The target is a bacterial BIG2 domain-containing protein, possibly a single domain of it: MNNLEQPQEPHYWDVFPKLIRVSRSPFVQRIPLSIRGLPEAPVFESSNPDVASVDQDGNVECGFVPGAAMILVWDSPERLSLRHVQVEVYGGGVSAPVEVPS

The starting binder is a nanobody, numbered sequentially along the chain rather than by an antibody scheme: QWQLVESGGGLVQAGGSLRLSCTASGFTFSNFLMGWYRQTAGNEREWVALIDSGGSPFYADSVKGRFTISRDNAKNTVYLQMNSLKPEDTAVYYCTANDENPGSPNRKQYWGQGTPVTVSS

The predicted pose of the binder on its target:
Amino acid sequence: MNNLEQPQEPHYWDVFPKLIRVSRSPFVQRIPLSIRGLPEAPVFESSNPDVASVDQDGNVECGFVPGAAMILVWDSPERLSLRHVQVEVYGGGVSAPVEVPS
Amino acid sequence: QWQLVESGGGLVQAGGSLRLSCTASGFTFSNFLMGWYRQTAGNEREWVALIDSGGSPFYADSVKGRFTISRDNAKNTVYLQMNSLKPEDTAVYYCTANDENPGSPNRKQYWGQGTPVTVSS
């Protein structure tokens, strides 16, 4: 079998970074997502807002609650083209870099 | 060669239940974000549910509390248990997969052929 039946995406777009990894801290950290390709009305949602929330401008807040979350980003309200960002907040241990990996 | 094959669709009375299955082949299933979308006649496709590689589920508001997504990595299968079905759930349901591998761009979303579900009033 092959993937010839896959829908083609009409225009390039993407979201960065693909991974946010931070140590748990008493303060939330704010990481703006970078959208490439200029989708007109991107839609953002978090799989676990207690660990990592996202606003409609693409700003991720995390770091207070340890755990994992996935930030879902669609190119429009029809939600047909999806990108995602993994968020990992480590609890209590050896600190990971607070900077966003590239 | 990879493939996504949906099954379990059919005709059901309002208030009834169906379970959809989607079996994947040709790739490492455990690294993929799996999901379900649906399309009603004359409308755009809409997402229904997603489940990440670690098993965390994610639902559209219209199905929360009624639908349950799950996965069995040993069988390369994702499921959608649909309870308390309503006529507005009538649609073709599509299985989807996105590669979560950090070394892979996640720009491509794979789709199955779809399985029709009809909920009669």

All structures here are computed, so every effect on binding is a prediction, not a measurement.

The first candidate makes the swaps N106F/R107K in the binder's CDR3 loop. Neither Asn106 nor Arg107 has assignable contacts, because the starting binder cannot be placed reliably on the target. Predicted affinity decreases. The candidate's placement is also uncertain, so no contact explains the loss, and the starting binder remains the parent sequence.

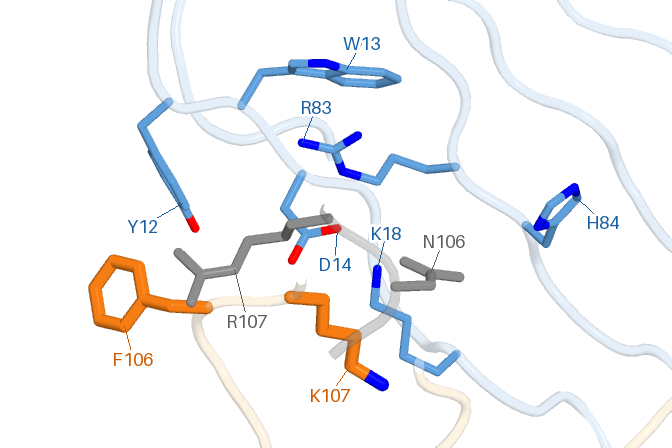
N106F/R107K is shown near target Tyr12, Asp14, Lys18 and Arg83, with old side chains in gray, new ones in orange and target residues in blue. Each close-up shows one of several predicted models, with close polar atoms joined by dashes; the text follows the consensus of the predictions, so the two can differ.

D99N/R107V removes opposite charges from CDR3, at Asp99 and Arg107, again with no known contacts. Predicted affinity is essentially unchanged. No clear binding mode emerges, and the swaps are not kept.

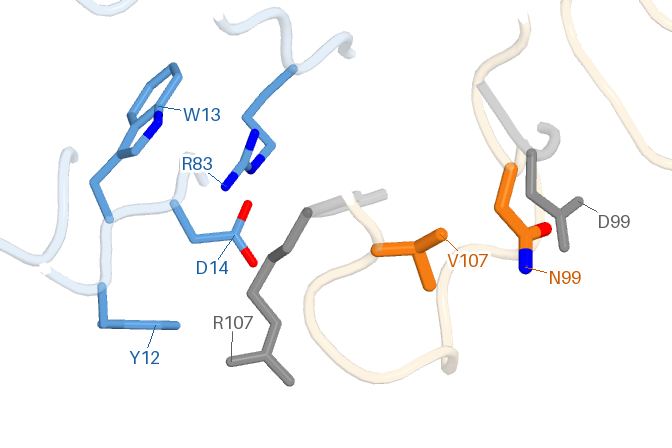
D99N/R107V is shown with target Tyr12, Trp13, Asp14 and Arg83.

D52N/F58H alters CDR2, where Asp52 and Phe58 have no defined partners. This candidate comes out ahead in the prediction and becomes the parent sequence. The binder now has a credible position: its Asn52 hydrogen-bonds to target Gln86, while its His58 hydrogen-bonds to target Ser47 and rests against Ala68, Ala69 and Met70. A neutral amide may suit this uncharged patch better than a carboxylate, but the effects of the two swaps cannot be separated.

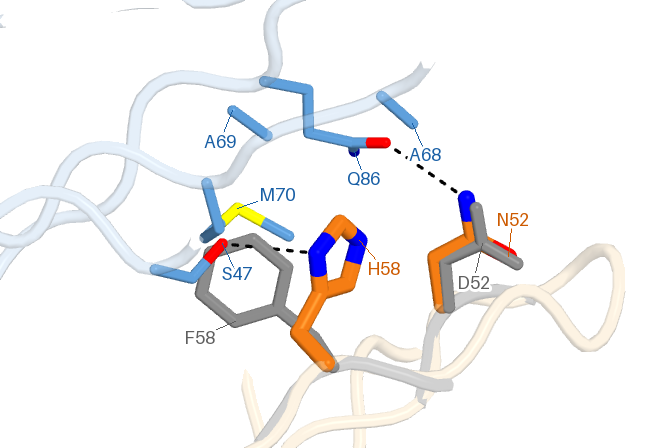
D52N/F58H is shown with target Ser47, Ala68, Ala69, Met70 and Gln86, with the old binder overlaid on the new pose.

The next candidate is H58F/N106F/R107K. In the parent sequence, His58 covers the patch around target Ser47, Asn106 has no stable partner, and Arg107 forms a salt bridge with target Asp14 beside the positive Lys18. The combination is expected to hurt. The binder's position becomes uncertain again, so the loss cannot be traced to either loop.

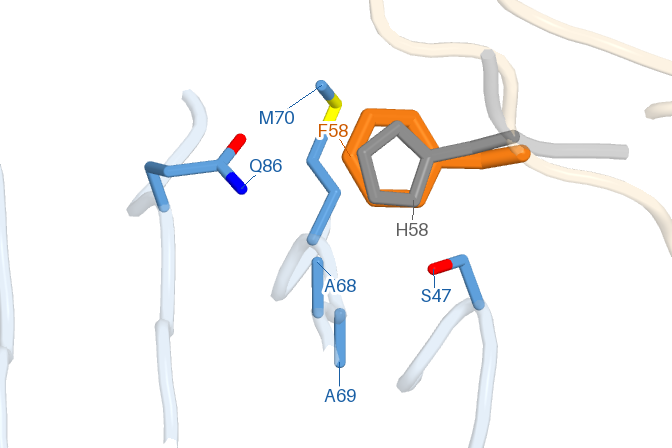
H58F is shown with target Ser47, Ala68, Ala69, Met70 and Gln86.

R107W/Q109N replaces the arginine paired with target Asp14 and shortens binder Gln109, which lies against target Leu82. Predicted affinity decreases, and no dependable contacts can be read. Tryptophan cannot form a salt bridge, which may contribute, as may the shorter reach of Asn109.

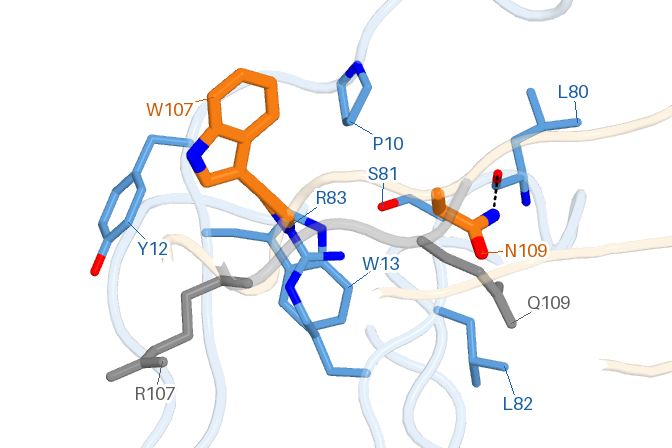
R107W/Q109N is shown with target Tyr12, Trp13, Ser81, Leu82 and Arg83.

L50W/N52D/R107Y changes binder Leu50, which contacts target Met70 and His84, along with the partners of target Gln86 and Asp14. The candidate comes out far behind in the prediction. Its geometry is unresolved, but crowding by Trp50, the restored charge at position 52 and the loss of the salt bridge are all plausible causes.

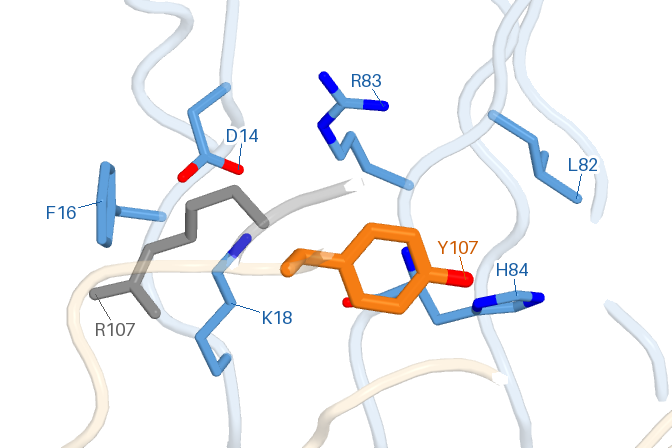
R107Y is shown with target Asp14, Phe16, Lys18 and Arg83, with the candidate overlaid on the earlier pose.

L50M/S56A alters the same leucine and binder Ser56, which only grazes target Ala68. Predicted affinity decreases sharply, and the binder has no well-defined position. Contacts do not explain so large an effect from such mild swaps, although the surface around target Met70 may prefer the branched shape of leucine.

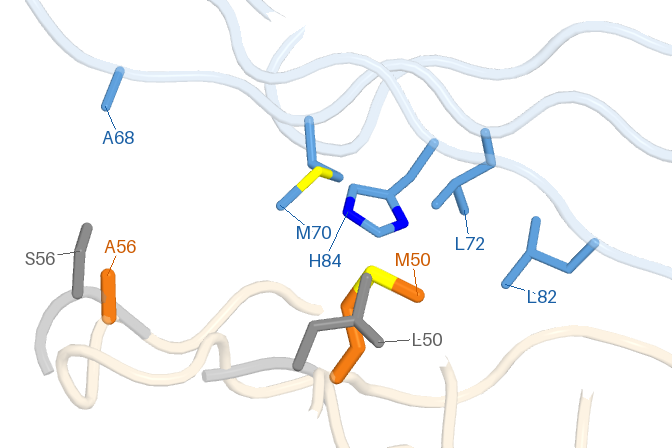
L50M/S56A is shown with target Ala68, Met70, Leu72, Leu82 and His84.

K108F/Q109S replaces binder Lys108, which has no consistent partner, and Gln109, which meets target Leu82. These swaps are expected to hurt. The new contacts are unknown; serine may be too small to maintain the leucine contact, or phenylalanine may disturb the loop.

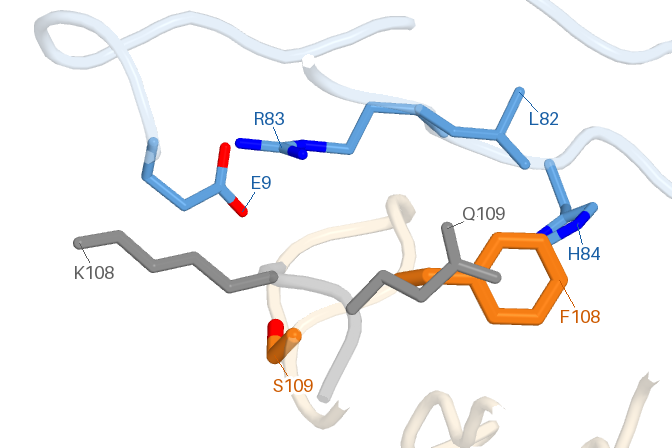
K108F/Q109S is overlaid on the earlier pose, beside target Glu9, Leu82, Arg83 and His84.

H58R/N98S exchanges the histidine bonded to target Ser47 and binder Asn98, which brushes target Leu82 and His84. A large decrease in predicted affinity follows, with no trustworthy placement. A long, charged arginine may fit poorly on the mostly nonpolar target patch of Ala68, Ala69 and Met70, though N98S could share the responsibility.

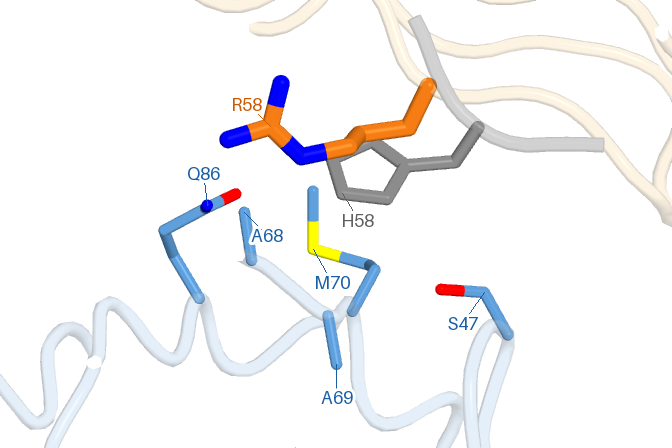
H58R is shown with target Ser47, Ala68, Ala69, Met70 and Gln86.

E100L/K108P/Q109E lies entirely in CDR3, where Glu100 lightly contacts target Gln86, Lys108 lacks a regular partner and Gln109 rests on target Leu82. The set is expected to hurt substantially. No reliable complex is available to explain this, but proline restricts the backbone and could reshape the loop.

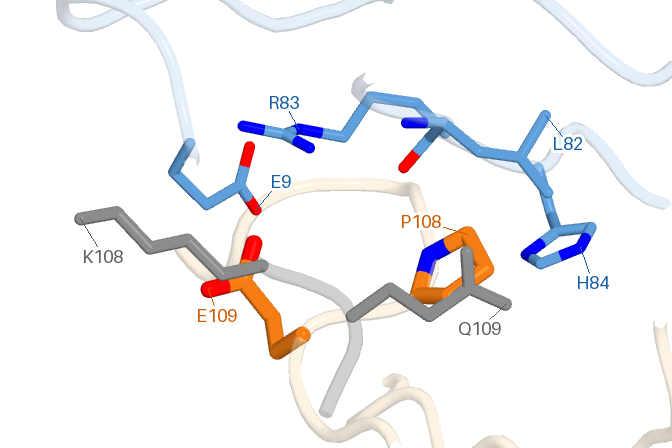
K108P/Q109E is overlaid on the earlier pose, beside target Glu9, Leu82, Arg83 and His84.

L33V/S56F/E100K spans all three binding loops. Binder Leu33 sits against target Met70 and His84, while Ser56 and Glu100 make marginal contact with target Ala68 and Gln86, respectively. The candidate falls far behind in the prediction and cannot be positioned with confidence. Reduced reach at position 33, added bulk at 56 or charge reversal at 100 could each matter.

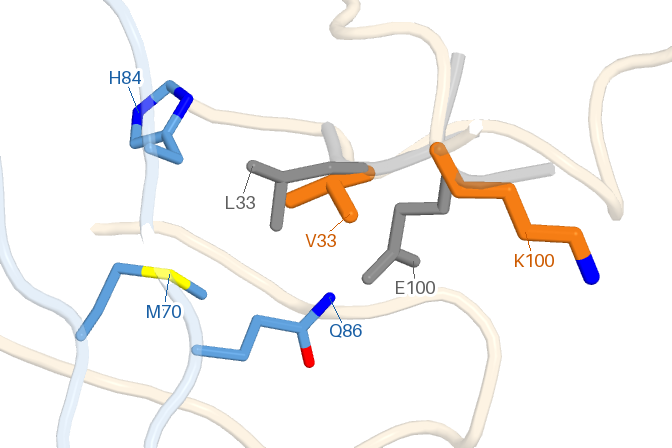
L33V/E100K is overlaid on the earlier pose, beside target Met70, His84 and Gln86.

P105I/Q109D replaces binder Pro105, which has no lasting contact, and the glutamine against target Leu82. Predicted affinity increases greatly, and both swaps join D52N/F58H in the parent sequence. Asp109 forms a salt bridge with target Arg83 and hydrogen-bonds to Ser81 and the backbone of Leu82, whereas Ile105 only skims target Tyr12.

The binder also shifts. Its framework residues Tyr37 and Trp47 gain hydrogen bonds to target Trp74 and Glu45, respectively, and its Leu33 reaches target Leu82. Binder Tyr37, Leu50 and His58 lose their respective packing against target Leu82, His84 and Ala68. The polar network around Asp109 is a likely source of the gain, though removing the proline may also let the loop settle. The earlier Glu109 offered the same charge, but with a longer side chain and different accompanying swaps.

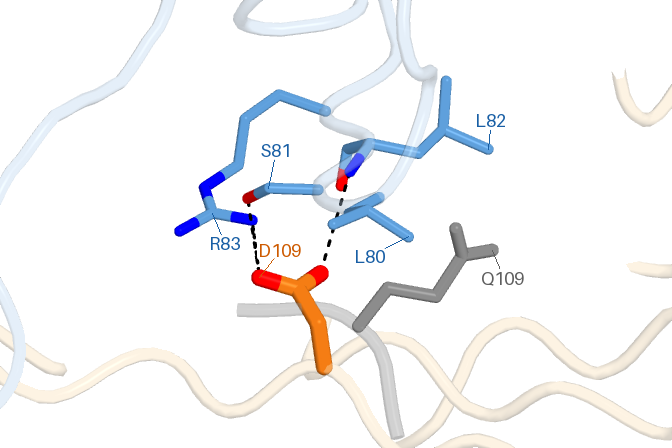
Q109D is shown with target Leu80, Ser81, Leu82 and Arg83, with the old binder overlaid on the new pose.

The following candidate is N98F/E100L/R107G. Binder Asn98 now contacts target Leu82, Glu100 hydrogen-bonds to target His84, and Arg107 pairs with target Asp14 while lying along Arg83. Predicted affinity decreases steeply, and the binding mode is no longer clear. The new side chains cannot supply those polar interactions, which probably contributes, and glycine may loosen the loop.

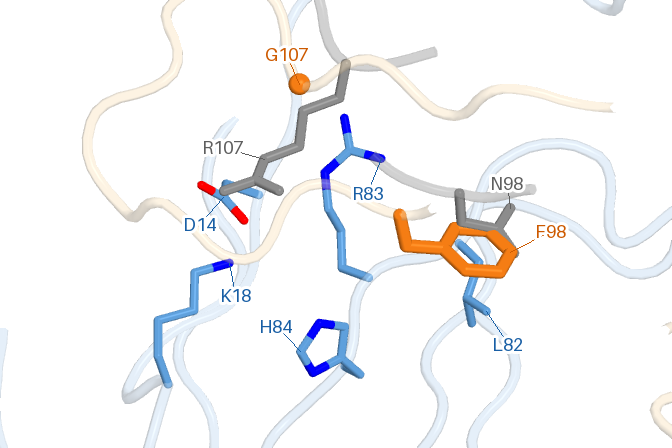
N98F/R107G is shown with target Asp14, Lys18, Leu82, Arg83 and His84.

H58F/E100D/N106F changes the hydrogen-bond partners of target Ser47 and His84, together with binder Asn106, which just reaches target Pro10. The combination is expected to help and is carried into the parent sequence. Phe58 gives up the hydrogen bond but covers target Ser47, Ala68, Ala69 and Met70, and Asp100 keeps the bond to target His84. Phe106 and Ile105 both settle against target Tyr12. The backbone of binder Arg107 gains a hydrogen bond to target Arg83, while binder Leu33 leaves target Leu82.

Nonpolar contact around target Tyr12 may account for part of the gain. H58F and N106F both appeared in earlier losing candidates, always with R107K and before P105I/Q109D, so their value may depend on the surrounding sequence.

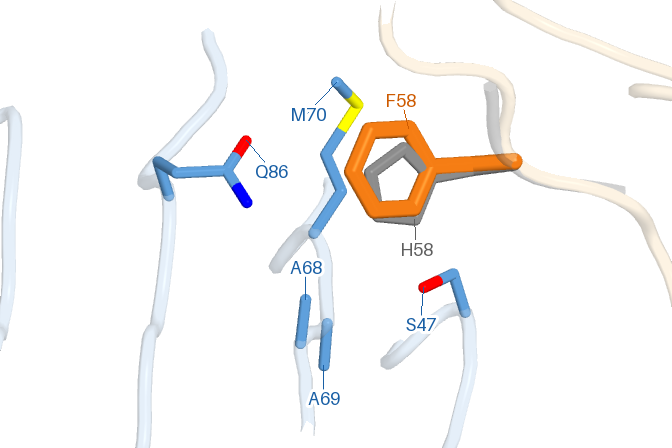
H58F is shown with target Ser47, Ala68, Ala69, Met70 and Gln86.

I105P/R107N replaces the isoleucine against target Tyr12 and the arginine that engages target Asp14 and Arg83. This candidate comes out behind in the prediction. Pro105 retains only slight contact with Tyr12, and binder Phe106 loses its packing there. Asn107 hydrogen-bonds to target Asp14 and the Trp13 backbone and still contacts Arg83, while binder Asp100 fits more closely against target His84. These contacts apparently do not make up for the lost salt bridge and aromatic packing.

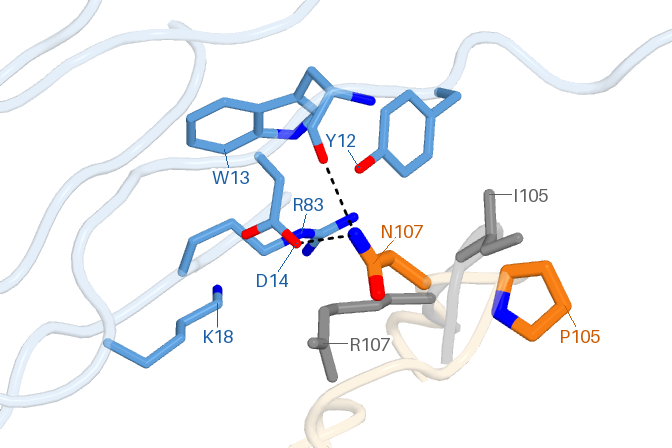
I105P/R107N is shown with target Tyr12, Trp13, Asp14, Lys18 and Arg83.

L50R/Y59Q/R107K changes binder Leu50, nestled among target Met70, Leu72 and Leu82, binder Tyr59, at the edge of target Ser47, and the arginine paired with target Asp14. Predicted affinity decreases greatly. Arg50 still meets target Met70 and hydrogen-bonds to Gln86 but leaves the leucines, and Gln59 has no stable partner. Lys107 keeps the salt bridge, though not the backbone bond to target Arg83.

The binder moves, losing its framework bonds to target Trp74 and Glu45 and its Leu33 contact with Met70. Its Tyr37 now engages target Leu82 and His84, and its Trp47 meets target Met70. Placing a charge in a nonpolar cluster is the likeliest cause, although that swap is not tested alone.

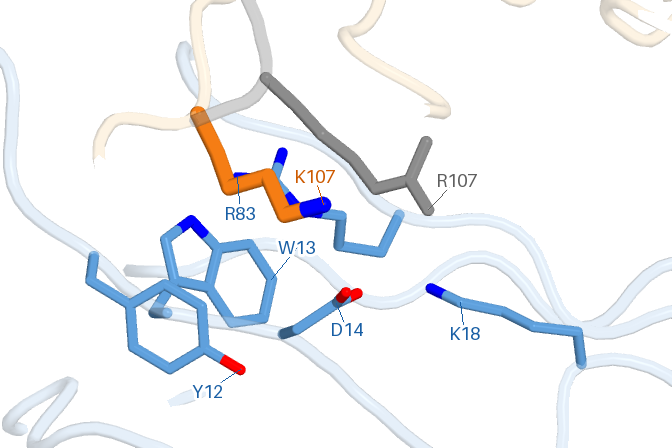
R107K is shown with target Tyr12, Trp13, Asp14, Lys18 and Arg83.

The best design carries D52N/E100D/P105I/N106F/Q109D, with position 58 back at its original phenylalanine. Its interface is modeled with confidence, and its predicted affinity is far above that of the starting binder.

Its sequence is: QWQLVESGGGLVQAGGSLRLSCTASGFTFSNFLMGWYRQTAGNEREWVALINSGGSPFYADSVKGRFTISRDNAKNTVYLQMNSLKPEDTAVYYCTANDDNPGSIFRKDYWGQGTPVTVSS

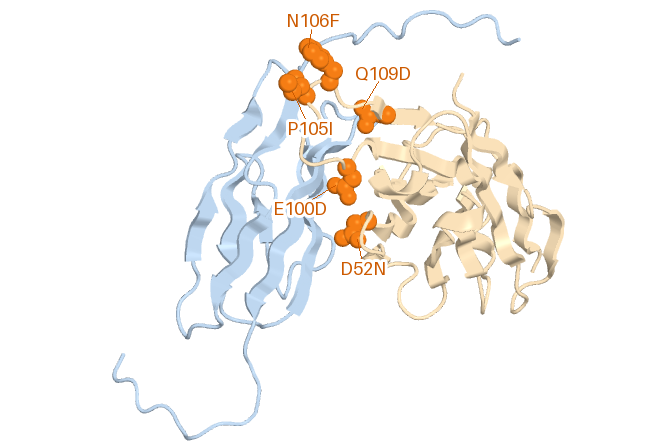
The whole final complex shows the target in pale blue, the binder in pale orange and the side chains that differ from the start as orange spheres.

The predictions favor a binder that covers the target's nonpolar strand surface, around Met70, Leu72 and Leu82, with leucines at positions 33 and 50 and a ring at 58. In CDR3 they favor short acidic side chains, with Asp109 facing target Ser81 and Arg83 and Asp100 facing target His84. Positive Arg107 and Lys108 pair with target Asp14 and Glu9, respectively, while hydrophobic residues at 105 and 106 cover target Tyr12. The framework also carries the modeled interface: binder Tyr37, Glu44, Trp47, Lys64 and Trp111 meet target Trp74, Arg79, Glu45, Ser47 and Leu80, respectively, although no swap tests them.

The predictions disfavor arginine at binder positions 50 and 58 and the removal of polar side chains from 98 and 100, and no candidate that replaces Leu50 or Arg107 comes out ahead. Because every candidate combines several swaps, these preferences are inferences from combinations.